# Substitutions in a nanobody against a CHAP domain-containing protein

The target, a CHAP domain-containing protein from Sphingomonadales: MATWVAQVLRRCVPAIAAVGLFAQPAAAGHLQCVPYARQVSGIDIHGNARLWWSKAEGRYDRGAQPRAGAVLAFRPTDAMPLGHVAVVKRVVDDRRILLDHANWSGPGRIEHAALAEDVSEDGDWSAVRVWWGPSGQLGTRVNPTFGFIYGDDAGPNTNADGGVEDHTGTLAARETLAQQESGSNG

The starting binder, a nanobody: QVQLQESGGGLVQPGGSLRLSCAASGSIFRIIEMGWYRQTPGNQRELVATIFEQGPPLYADSLKGRFTISRENAENTVYLQMNSLKPEDTAIYYCKYVLEGRSGTLYDYWGQGTQVTVSS

Computed backbone of the complex, before any changes:
């Protein structure tokens, strides 16, 4: 159901124009999302983003629920044949997260704290819409996902008790690396 | 250190309007989220509205378009325009900022709260 999409785009840009704009990020620069996600998350997976989910098997825990520092893995589609990967910066609520990622709103462009919304029927993050910078709005495309890949227990905040009080610590270590990469001002 | 200062609360008749503001001061690197919450006695704070650095605003479903969140980046200030106020909107309203430090650590900051009373 694309109710959200239709209302967001009707004010300024017809759906046809929005479709044209969304075609830009599909193929070019896909590998830039992968090295960025690797750097920010510490998850040491290489190759096309669409392969990250399967390559994580046996190496990293995977799940359906967002967690700060996890990588959201997007399924390949005709619009994104190589898939996409993004790092969860913050869980806002049951249906919203903030992402750190590259190559979404334009070739090579790094975005910090970009909103993504779970639009799946069951609230299981299987389908998301993601902020798209050029429109200044949540993007109209519904993007299917594999789920979340969780990092190794190499950081101090991944203790076995699963407490919530360590979220900022883990994020801080990974964000320091991301800030070094994206510290240049526009 | 960062401090938040709310203002704009008070007593208003049903159907009236108020504009809350919350200004942040101190050493600020990046603001990724600004919002308003409200609390009545004996209840948990509930979200009213949040505005993101990169995202559309988020509103609690119960507001039905009566409230509008906005921001002024040059002043590190978030606003809540409250129209068509009802007695059930009576609460203490708190602003909340989520800041990112230079290390990438996220910090939650809360204001002291401002009382809004809607009474005939």
């Amino acid at each position: 159901m694309a109710t959200w999409v239709a209302q967001v785009l009707r004010r300024c840009v017809p759906a046809i124009a929005a479709v044209g704009l969304f075609a830009q990020p599909a193929a070019a620069g896909h590998l830039q999302c992968v090295p960025y996600a690797r750097q920010v998350s510490g998850i040491d997976i290489h190759g096309n983003a669409r392969l990250w989910w399967s390559k994580a098997e046996g190496r990293y825990d995977r799940g359906a629920q967002p967690r700060a520092g996890a990588v959201l893995a997007f399924r390949p589609t005709d619009a994104m044949p190589l898939g996409h990967v993004a790092v969860v910066k913050r869980v806002v609520d049951d249906r919203r997260i903030l992402l750190d990622h590259a190559n979404w709103s334009g070739p090579g462009r790094i975005e910090h704290a970009a909103l993504a919304e779970d639009v799946s029927e069951d609230g299981d993050w299987s389908a998301v819409r993601v902020w798209w910078g050029p429109s200044g709005q949540l993007g109209t495309r519904v993007n299917p996902t594999f789920g979340f890949i969780y990092g190794d227990d190499a950081g101090p905040n991944t203790n076995a008790d699963g407490g919530v009080e360590d979220h900022t610590g883990t994020l801080a270590a990974r964000e320091t690396l991301a800030q070094q990469e994206s510290g240049s001002n526009g | 250190q960062v401090q938040l200062q709310e203002s704009g609360g008070g007593l208003v008749q049903p159907g009236g309007s108020l504009r809350l503001s919350c200004a942040a001061s101190g050493s600020i690197f990046r603001i990724i989220e600004m919002g308003w919450y409200r609390q009545t006695p004996g209840n948990q704070r509930e979200l009213v509205a949040t505005i993101f650095e990169q995202g559309p605003p988020l509103y609690a479903d119960s507001l039905k378009g009566r409230f509008t969140i906005s921001r002024e980046n040059a002043e590190n200030t978030v606003y809540l325009q409250m129209n068509s106020l009802k007695p059930e909107d009576t609460a203490i309203y708190y602003c909340k900022y989520v800041l990112e430090g230079r290390s990438g650590t996220l910090y939650d900051y809360w204001g002291q709260g401002t009382q809004v009373t809607v009474s005939s």

The site centres on target strands that offer positive charges (Lys89, Arg90) beside a hydrophobic patch (Val92, Leu98, Leu115, Trp131, Leu138). All three binding loops, CDR1 to CDR3, reach it. Numbering is sequential along each chain, with no antibody scheme applied.

Every structure and binding outcome here comes from computation, not experiment. Each variant is built on and compared with the parent sequence, meaning the best design so far.

## Serine in place of Phe52, asparagine in place of Gly104

Q: Phe52 in CDR2 rests against target Val92, Leu98 and Leu115, while Gly104 in CDR3 has no regular partner. Do these substitutions hurt or help binding?

A: They hurt badly, by prediction, and no reliable complex emerges. Serine probably leaves the hydrophobic patch uncovered, although Asn104 may share the blame.

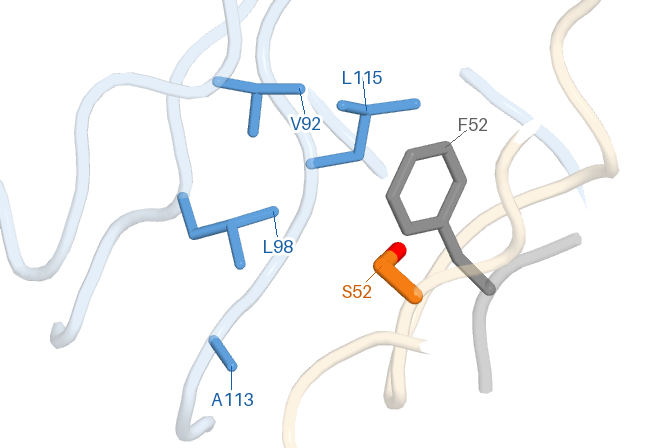
Serine (orange) in place of Phe52 (gray), with target Val92, Leu98 and Leu115 (blue). The close-ups each come from a single predicted structure, whose polar contacts are dashed; the text goes by what most predictions agree on, which may be fewer bonds.

## Glutamate in place of Pro56

Q: Pro56 in CDR2 sits against target Leu115, Trp131 and Leu138. Is glutamate a gain or a loss, in your view?

A: Seemingly a loss of predicted binding. Glu56 hydrogen-bonds to the Leu138 backbone but leaves Trp131, and binder Gln54 loses its backbone bond to target Leu115. Proline's rigid ring may hold that pairing in position.

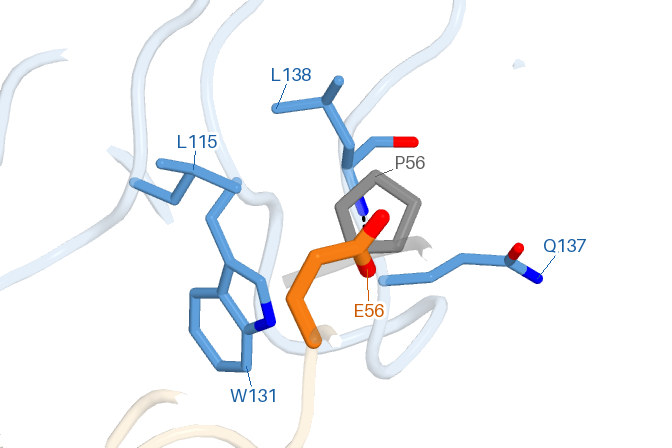
Glutamate in place of Pro56, with target Leu115, Trp131 and Leu138.

## Phenylalanine in place of Lys96

Q: Lys96 in CDR3 lies near another positive charge, target Arg90. Does phenylalanine cost us anything?

A: Yes, much of the predicted binding is lost, and the binder cannot be placed with confidence. Removing a repulsion looks attractive, but the bulky ring may not fit, or lysine may support the loop.

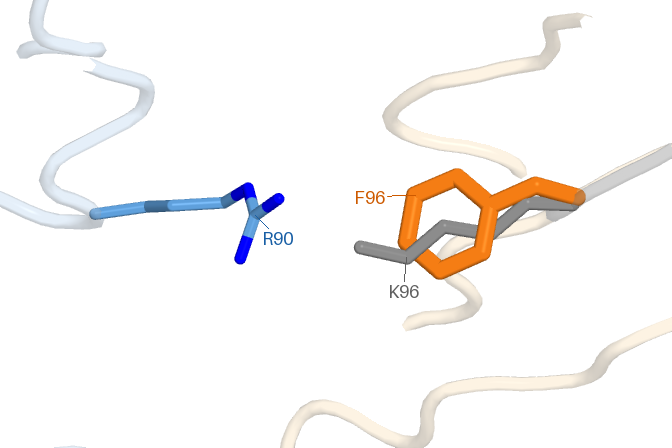
Phenylalanine in place of Lys96, overlaid on the parent's pose, with target Arg90.

## Asparagine in place of Pro56

Q: Return to Pro56, against target Leu115, Trp131 and Leu138. Does binding get worse or better with asparagine?

A: Worse, most likely, as modelled. Asn56 trades those contacts for a hydrogen bond to Trp131, and binder Gln54 again loses its backbone pairing. As asparagine is neutral, charge alone probably does not explain the glutamate result.

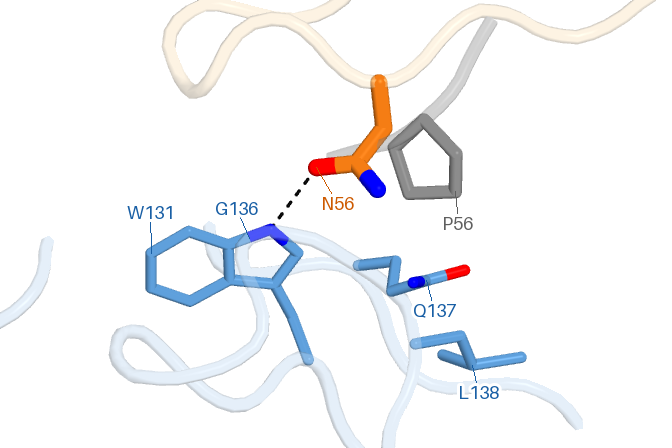
Asparagine in place of Pro56, the parent overlaid on the new pose, with target Trp131 and Leu138.

## Tyrosine in place of Leu106

Q: Leu106 in CDR3 lies against target Lys89 and Arg90. How does tyrosine alter the interaction?

A: The predicted interaction is greatly diminished, with no dependable bound arrangement. Leucine can nestle along the hydrocarbon stems of these charged residues, where tyrosine may be too large.

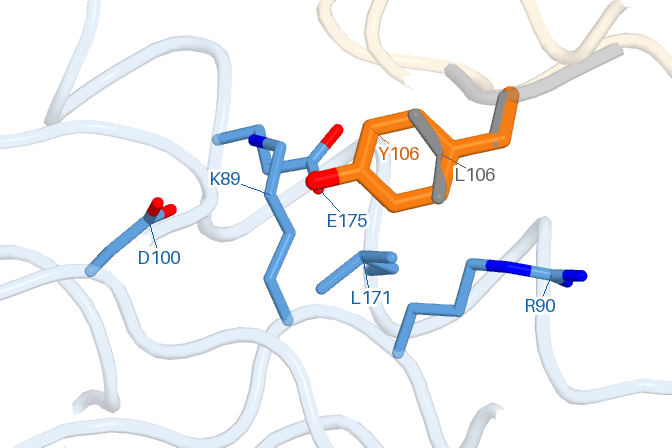
Tyrosine in place of Leu106, overlaid on the parent's pose, with target Lys89 and Arg90.

## Phenylalanine in place of Leu58, glutamine in place of Glu100

Q: Leu58 in CDR2 touches target Arg96, and Glu100 in CDR3 forms a salt bridge with target Lys89. What happens to complex formation?

A: It is predicted to be strongly disfavoured, and no convincing pose appears. Glutamine cannot keep the salt bridge, and phenylalanine may crowd Arg96. Either could be responsible.

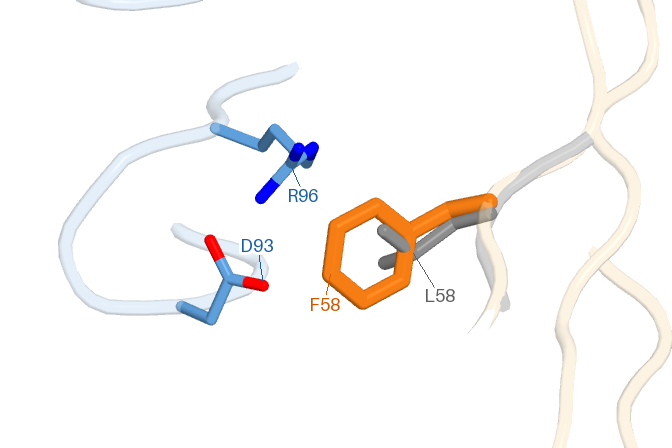
Phenylalanine in place of Leu58, overlaid on the parent's pose, with target Asp93 and Arg96.

## Asparagine in place of Phe52, histidine in place of Ser103

Q: Phe52 covers the target's hydrophobic patch, while Ser103 in CDR3 makes no lasting contact. Does this pair hurt or help?

A: It hurts predicted binding severely, leaving the binder's placement uncertain. Both variants with a small polar residue at 52 fare poorly, which suggests the ring matters, though neither isolates it.

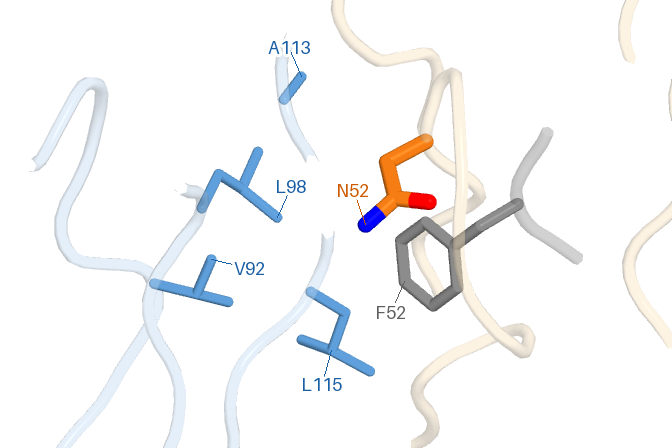
Asparagine in place of Phe52, with target Val92, Leu98 and Leu115.

## Tryptophan in place of Ser103

Q: Now Ser103, which has no steady partner, changes alone. Would you call tryptophan a gain or a loss?

A: Seemingly neither; the prediction is a wash, and the parent sequence stays. The pose shifts, but tryptophan finds no partner either, probably explaining why its bulk is tolerated.

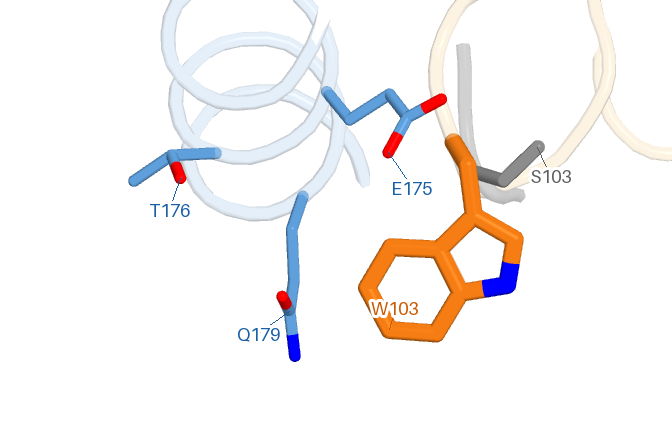
Tryptophan in place of Ser103, with target Glu175, Thr176 and Gln179.

## Asparagine in place of Arg30, lysine in place of Ser103

Q: Arg30 in CDR1 leans on target His112, and Ser103 is unengaged. Do these substitutions cost us anything?

A: Yes, predicted binding falls. Asn30 lets go of His112, Lys103 only grazes target Glu181, and binder Glu100 comes near target Asp100. That meeting of negative charges may contribute.

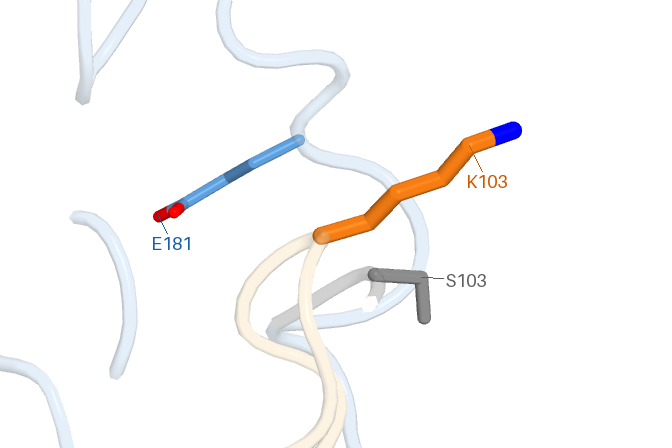
Lysine in place of Ser103, the parent overlaid on the new pose, with target Glu181.

## Aspartate in place of Glu100, serine in place of Gly101

Q: In CDR3, Glu100 pairs with target Lys89, and Gly101 has no stable contact. Can you tell me whether binding gets worse or better?

A: Better, most likely, as computed, and this variant becomes the parent sequence. Asp100 keeps the salt bridge in a shifted pose, while Ser101 remains free. The contacts do not explain the gain; a shorter acid or a stiffer loop might.

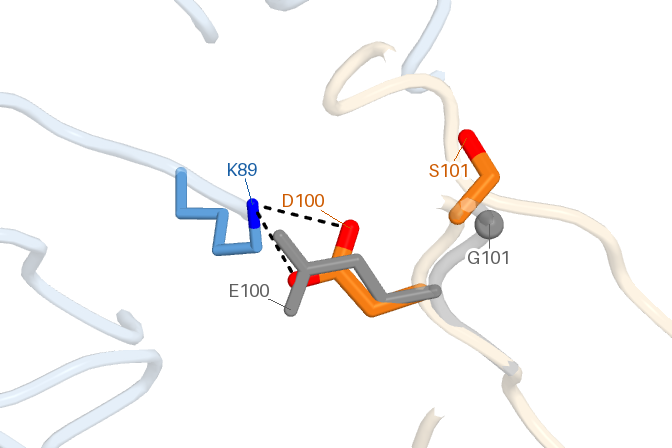
Aspartate and serine in place of Glu100 and Gly101, the earlier binder overlaid on the new pose, with target Lys89.

## Tyrosine in place of Arg30

Q: Arg30 still touches target His112. How does tyrosine alter the interaction?

A: The modelled interaction is enhanced, so Tyr30 joins Asp100 and Ser101 in the parent sequence. Tyrosine makes no steady contact itself, but the pose adjusts and binder Arg102 meets His112. The benefit appears indirect.

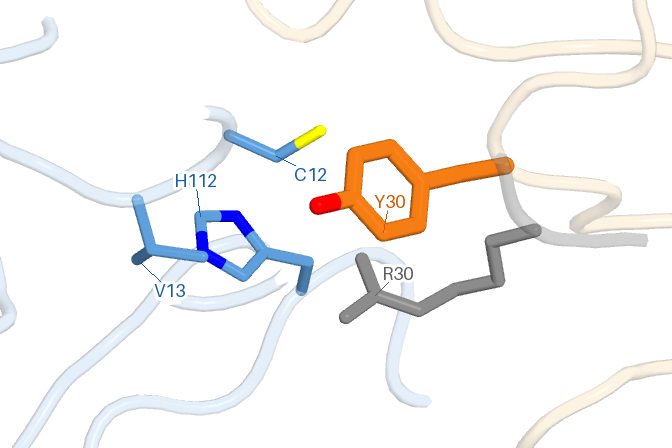
Tyrosine in place of Arg30, with target Cys12, Val13 and His112.

## Asparagine in place of Gln54, threonine in place of Tyr109

Q: Gln54 in CDR2 hydrogen-bonds to the target backbone at His112 and Leu115 and touches Trp131. Tyr109 in CDR3 meets Gly162 in a target loop. What do you predict for complex formation?

A: It is predicted to be strongly disfavoured. Asn54 keeps both bonds, but Thr109 loses Gly162, and binder Asp100, Arg102 and Leu106 each give up some packing. The shorter amide may pull the binder askew, or the missing ring may loosen CDR3.

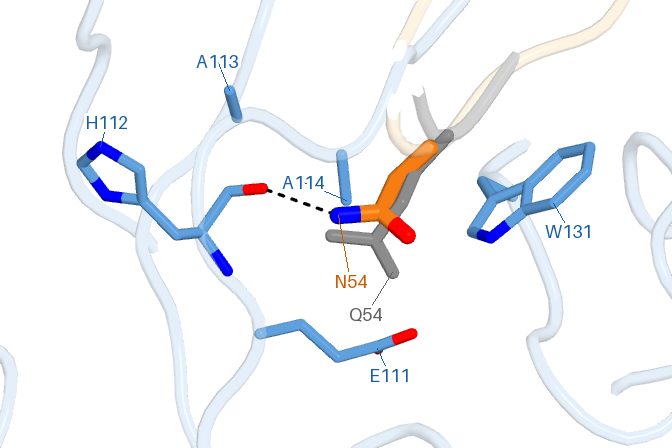
Asparagine in place of Gln54, with target His112, Ala114 and Trp131.

## Tyrosines in place of Gly104 and Thr105

Q: In CDR3, Gly104 is unengaged and Thr105 just brushes target Ala160 and Glu181. Do two tyrosines hurt or help?

A: They hurt, in the prediction. Tyr104 finds no partner and Tyr105 reaches target Val164, while binder Leu106 and Tyr107 lose contacts around target Asn159 and Ala160. The added bulk seems to disturb the fit between the loops.

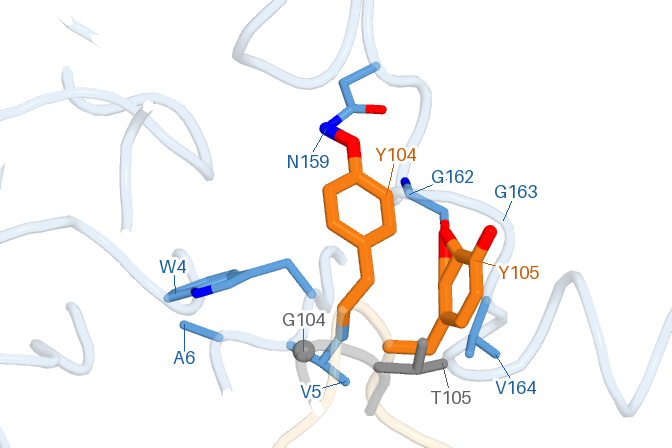
Tyrosines in place of Gly104 and Thr105, the parent overlaid on the new pose, with target Asn159, Gly162 and Val164.

## Leucine in place of Ile32, phenylalanine in place of Tyr107

Q: Ile32 in CDR1 touches target Ala113. Tyr107 in CDR3 covers target Ala160 and Gly162 and hydrogen-bonds to Glu181. Is this variant a gain or a loss?

A: Seemingly a loss, as modelled. Leu32 adds target Leu98, and binder Tyr30 takes over from Arg102 at target His112. Phe107 keeps its packing but lacks the hydroxyl for Glu181, a plausible cause that this pair cannot isolate.

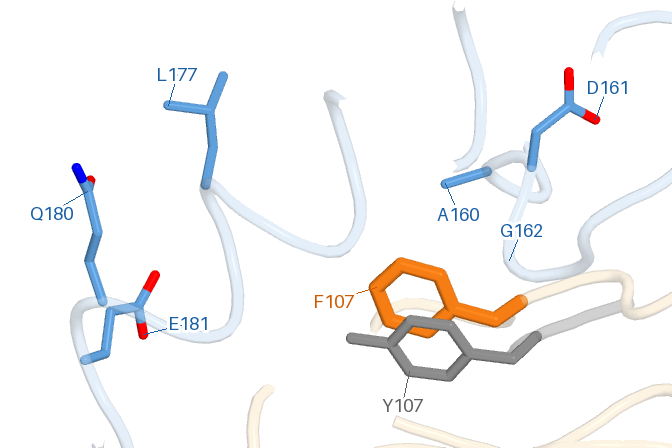
Phenylalanine in place of Tyr107, with target Ala160, Gly162 and Glu181.

## Isoleucine in place of Pro56, asparagine in place of Asp108

Q: Pro56 now touches target Trp131 and Leu138. Asp108 in CDR3 hydrogen-bonds to target Asn159 and pairs backbones with Ala160 and Gly162. Is there a cost?

A: Yes, expected binding drops. Ile56 keeps proline's contacts and adds target Leu115, yet binder Gln54 loses its backbone pairing, as with every proline replacement tried. Asn108 pairs with target Glu165 and His167 instead, suggesting that the target loop slips. Either disturbance could matter.

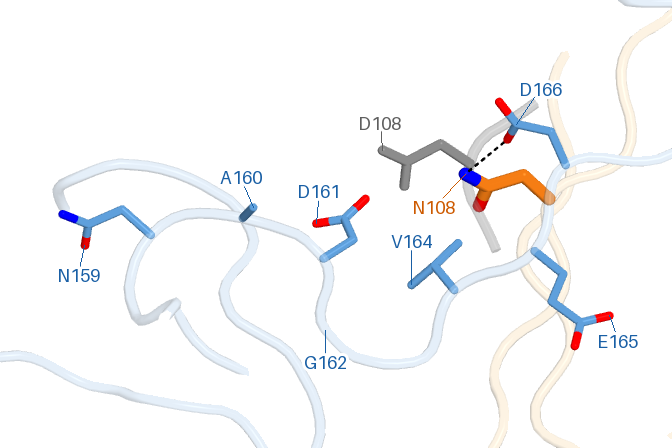
Asparagine in place of Asp108, with target Asn159, Ala160, Glu165 and Asp166.

## Leucine in place of Gly104, alanine in place of Tyr107

Q: Gly104 has no regular partner, whereas Tyr107 engages target Ala160, Gly162 and Glu181. Does binding get worse or better?

A: Far worse, by prediction, and the binder adopts a different pose. Leu104 only skims target Lys89 and Arg174, and Ala107 holds nothing. Losing both ring and hydroxyl probably matters, though glycine's flexibility may count too.

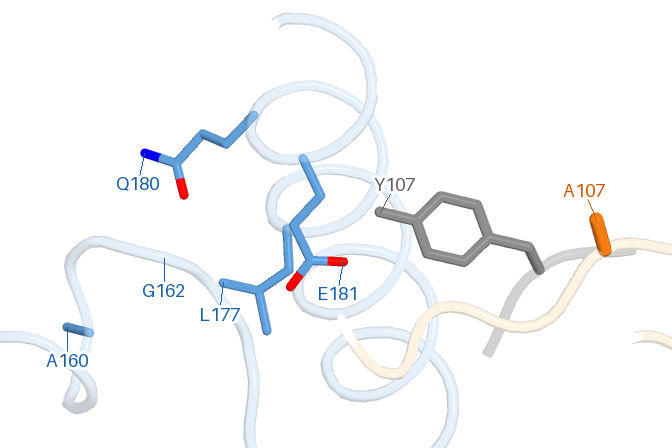
Alanine in place of Tyr107, with target Ala160, Gly162 and Glu181.

## Isoleucine in place of Leu106, methionine in place of Tyr109

Q: Leu106 touches target Lys89, Arg90 and Asn159 and pairs backbones with Ala160. Tyr109 rests on target Gly162. How does the interaction change?

A: The computed interaction is greatly diminished, and the binder sits differently. Ile106 retains only Lys89, and Met109 has no lasting contact. Branching near the backbone may not suit position 106, or 109 may need its ring.

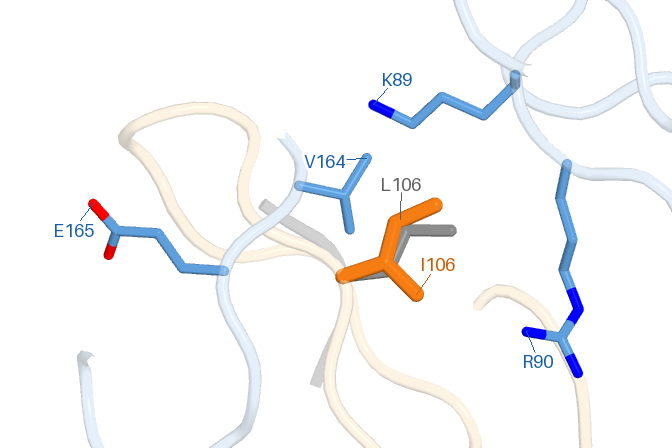
Isoleucine in place of Leu106, the parent overlaid on the new pose, with target Lys89 and Arg90.

## What this target wants from a binder

The best design carries Tyr30, Asp100 and Ser101, and is predicted to bind far better than the start: QVQLQESGGGLVQPGGSLRLSCAASGSIFYIIEMGWYRQTPGNQRELVATIFEQGPPLYADSLKGRFTISRENAENTVYLQMNSLKPEDTAIYYCKYVLDSRSGTLYDYWGQGTQVTVSS

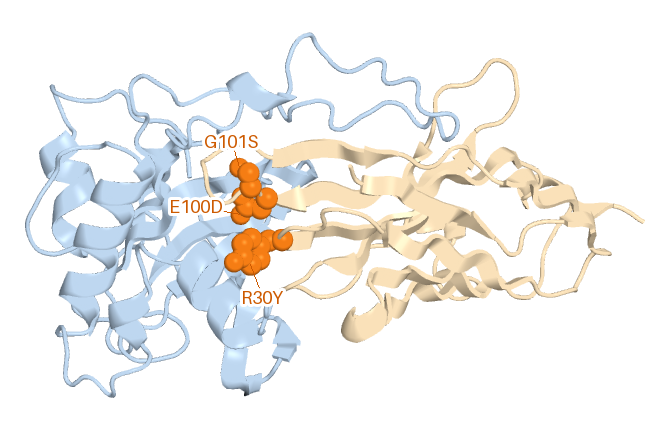
The final complex, with the target pale blue, the binder pale orange and the substituted side chains as orange spheres.

Against the target's strands, the predictions favour a large hydrophobic residue at binder position 52, proline at 56 and the hydrogen bonds of Gln54. They favour acids facing the positive charges, with binder Glu33 at target Arg90 and binder Asp100 at target Lys89, and leucine at 106 lying against both. Tyrosine is preferred to arginine at 30, apparently for indirect reasons.

Along the target loop from Asn159 to Gly162, they favour keeping binder Leu106 through Tyr109, including both tyrosines and the backbone pairing of Asp108. Binder framework residues Arg45 and Trp110 extend this confidently modelled interface to target Glu165.

The predictions argue against polar residues at 52 or 56, aromatic rings at 96 or 106, and added bulk at 104 and 105. Much of that evidence comes from paired substitutions, so the firmest lessons are those from single changes, at binder positions 30, 56, 96 and 106.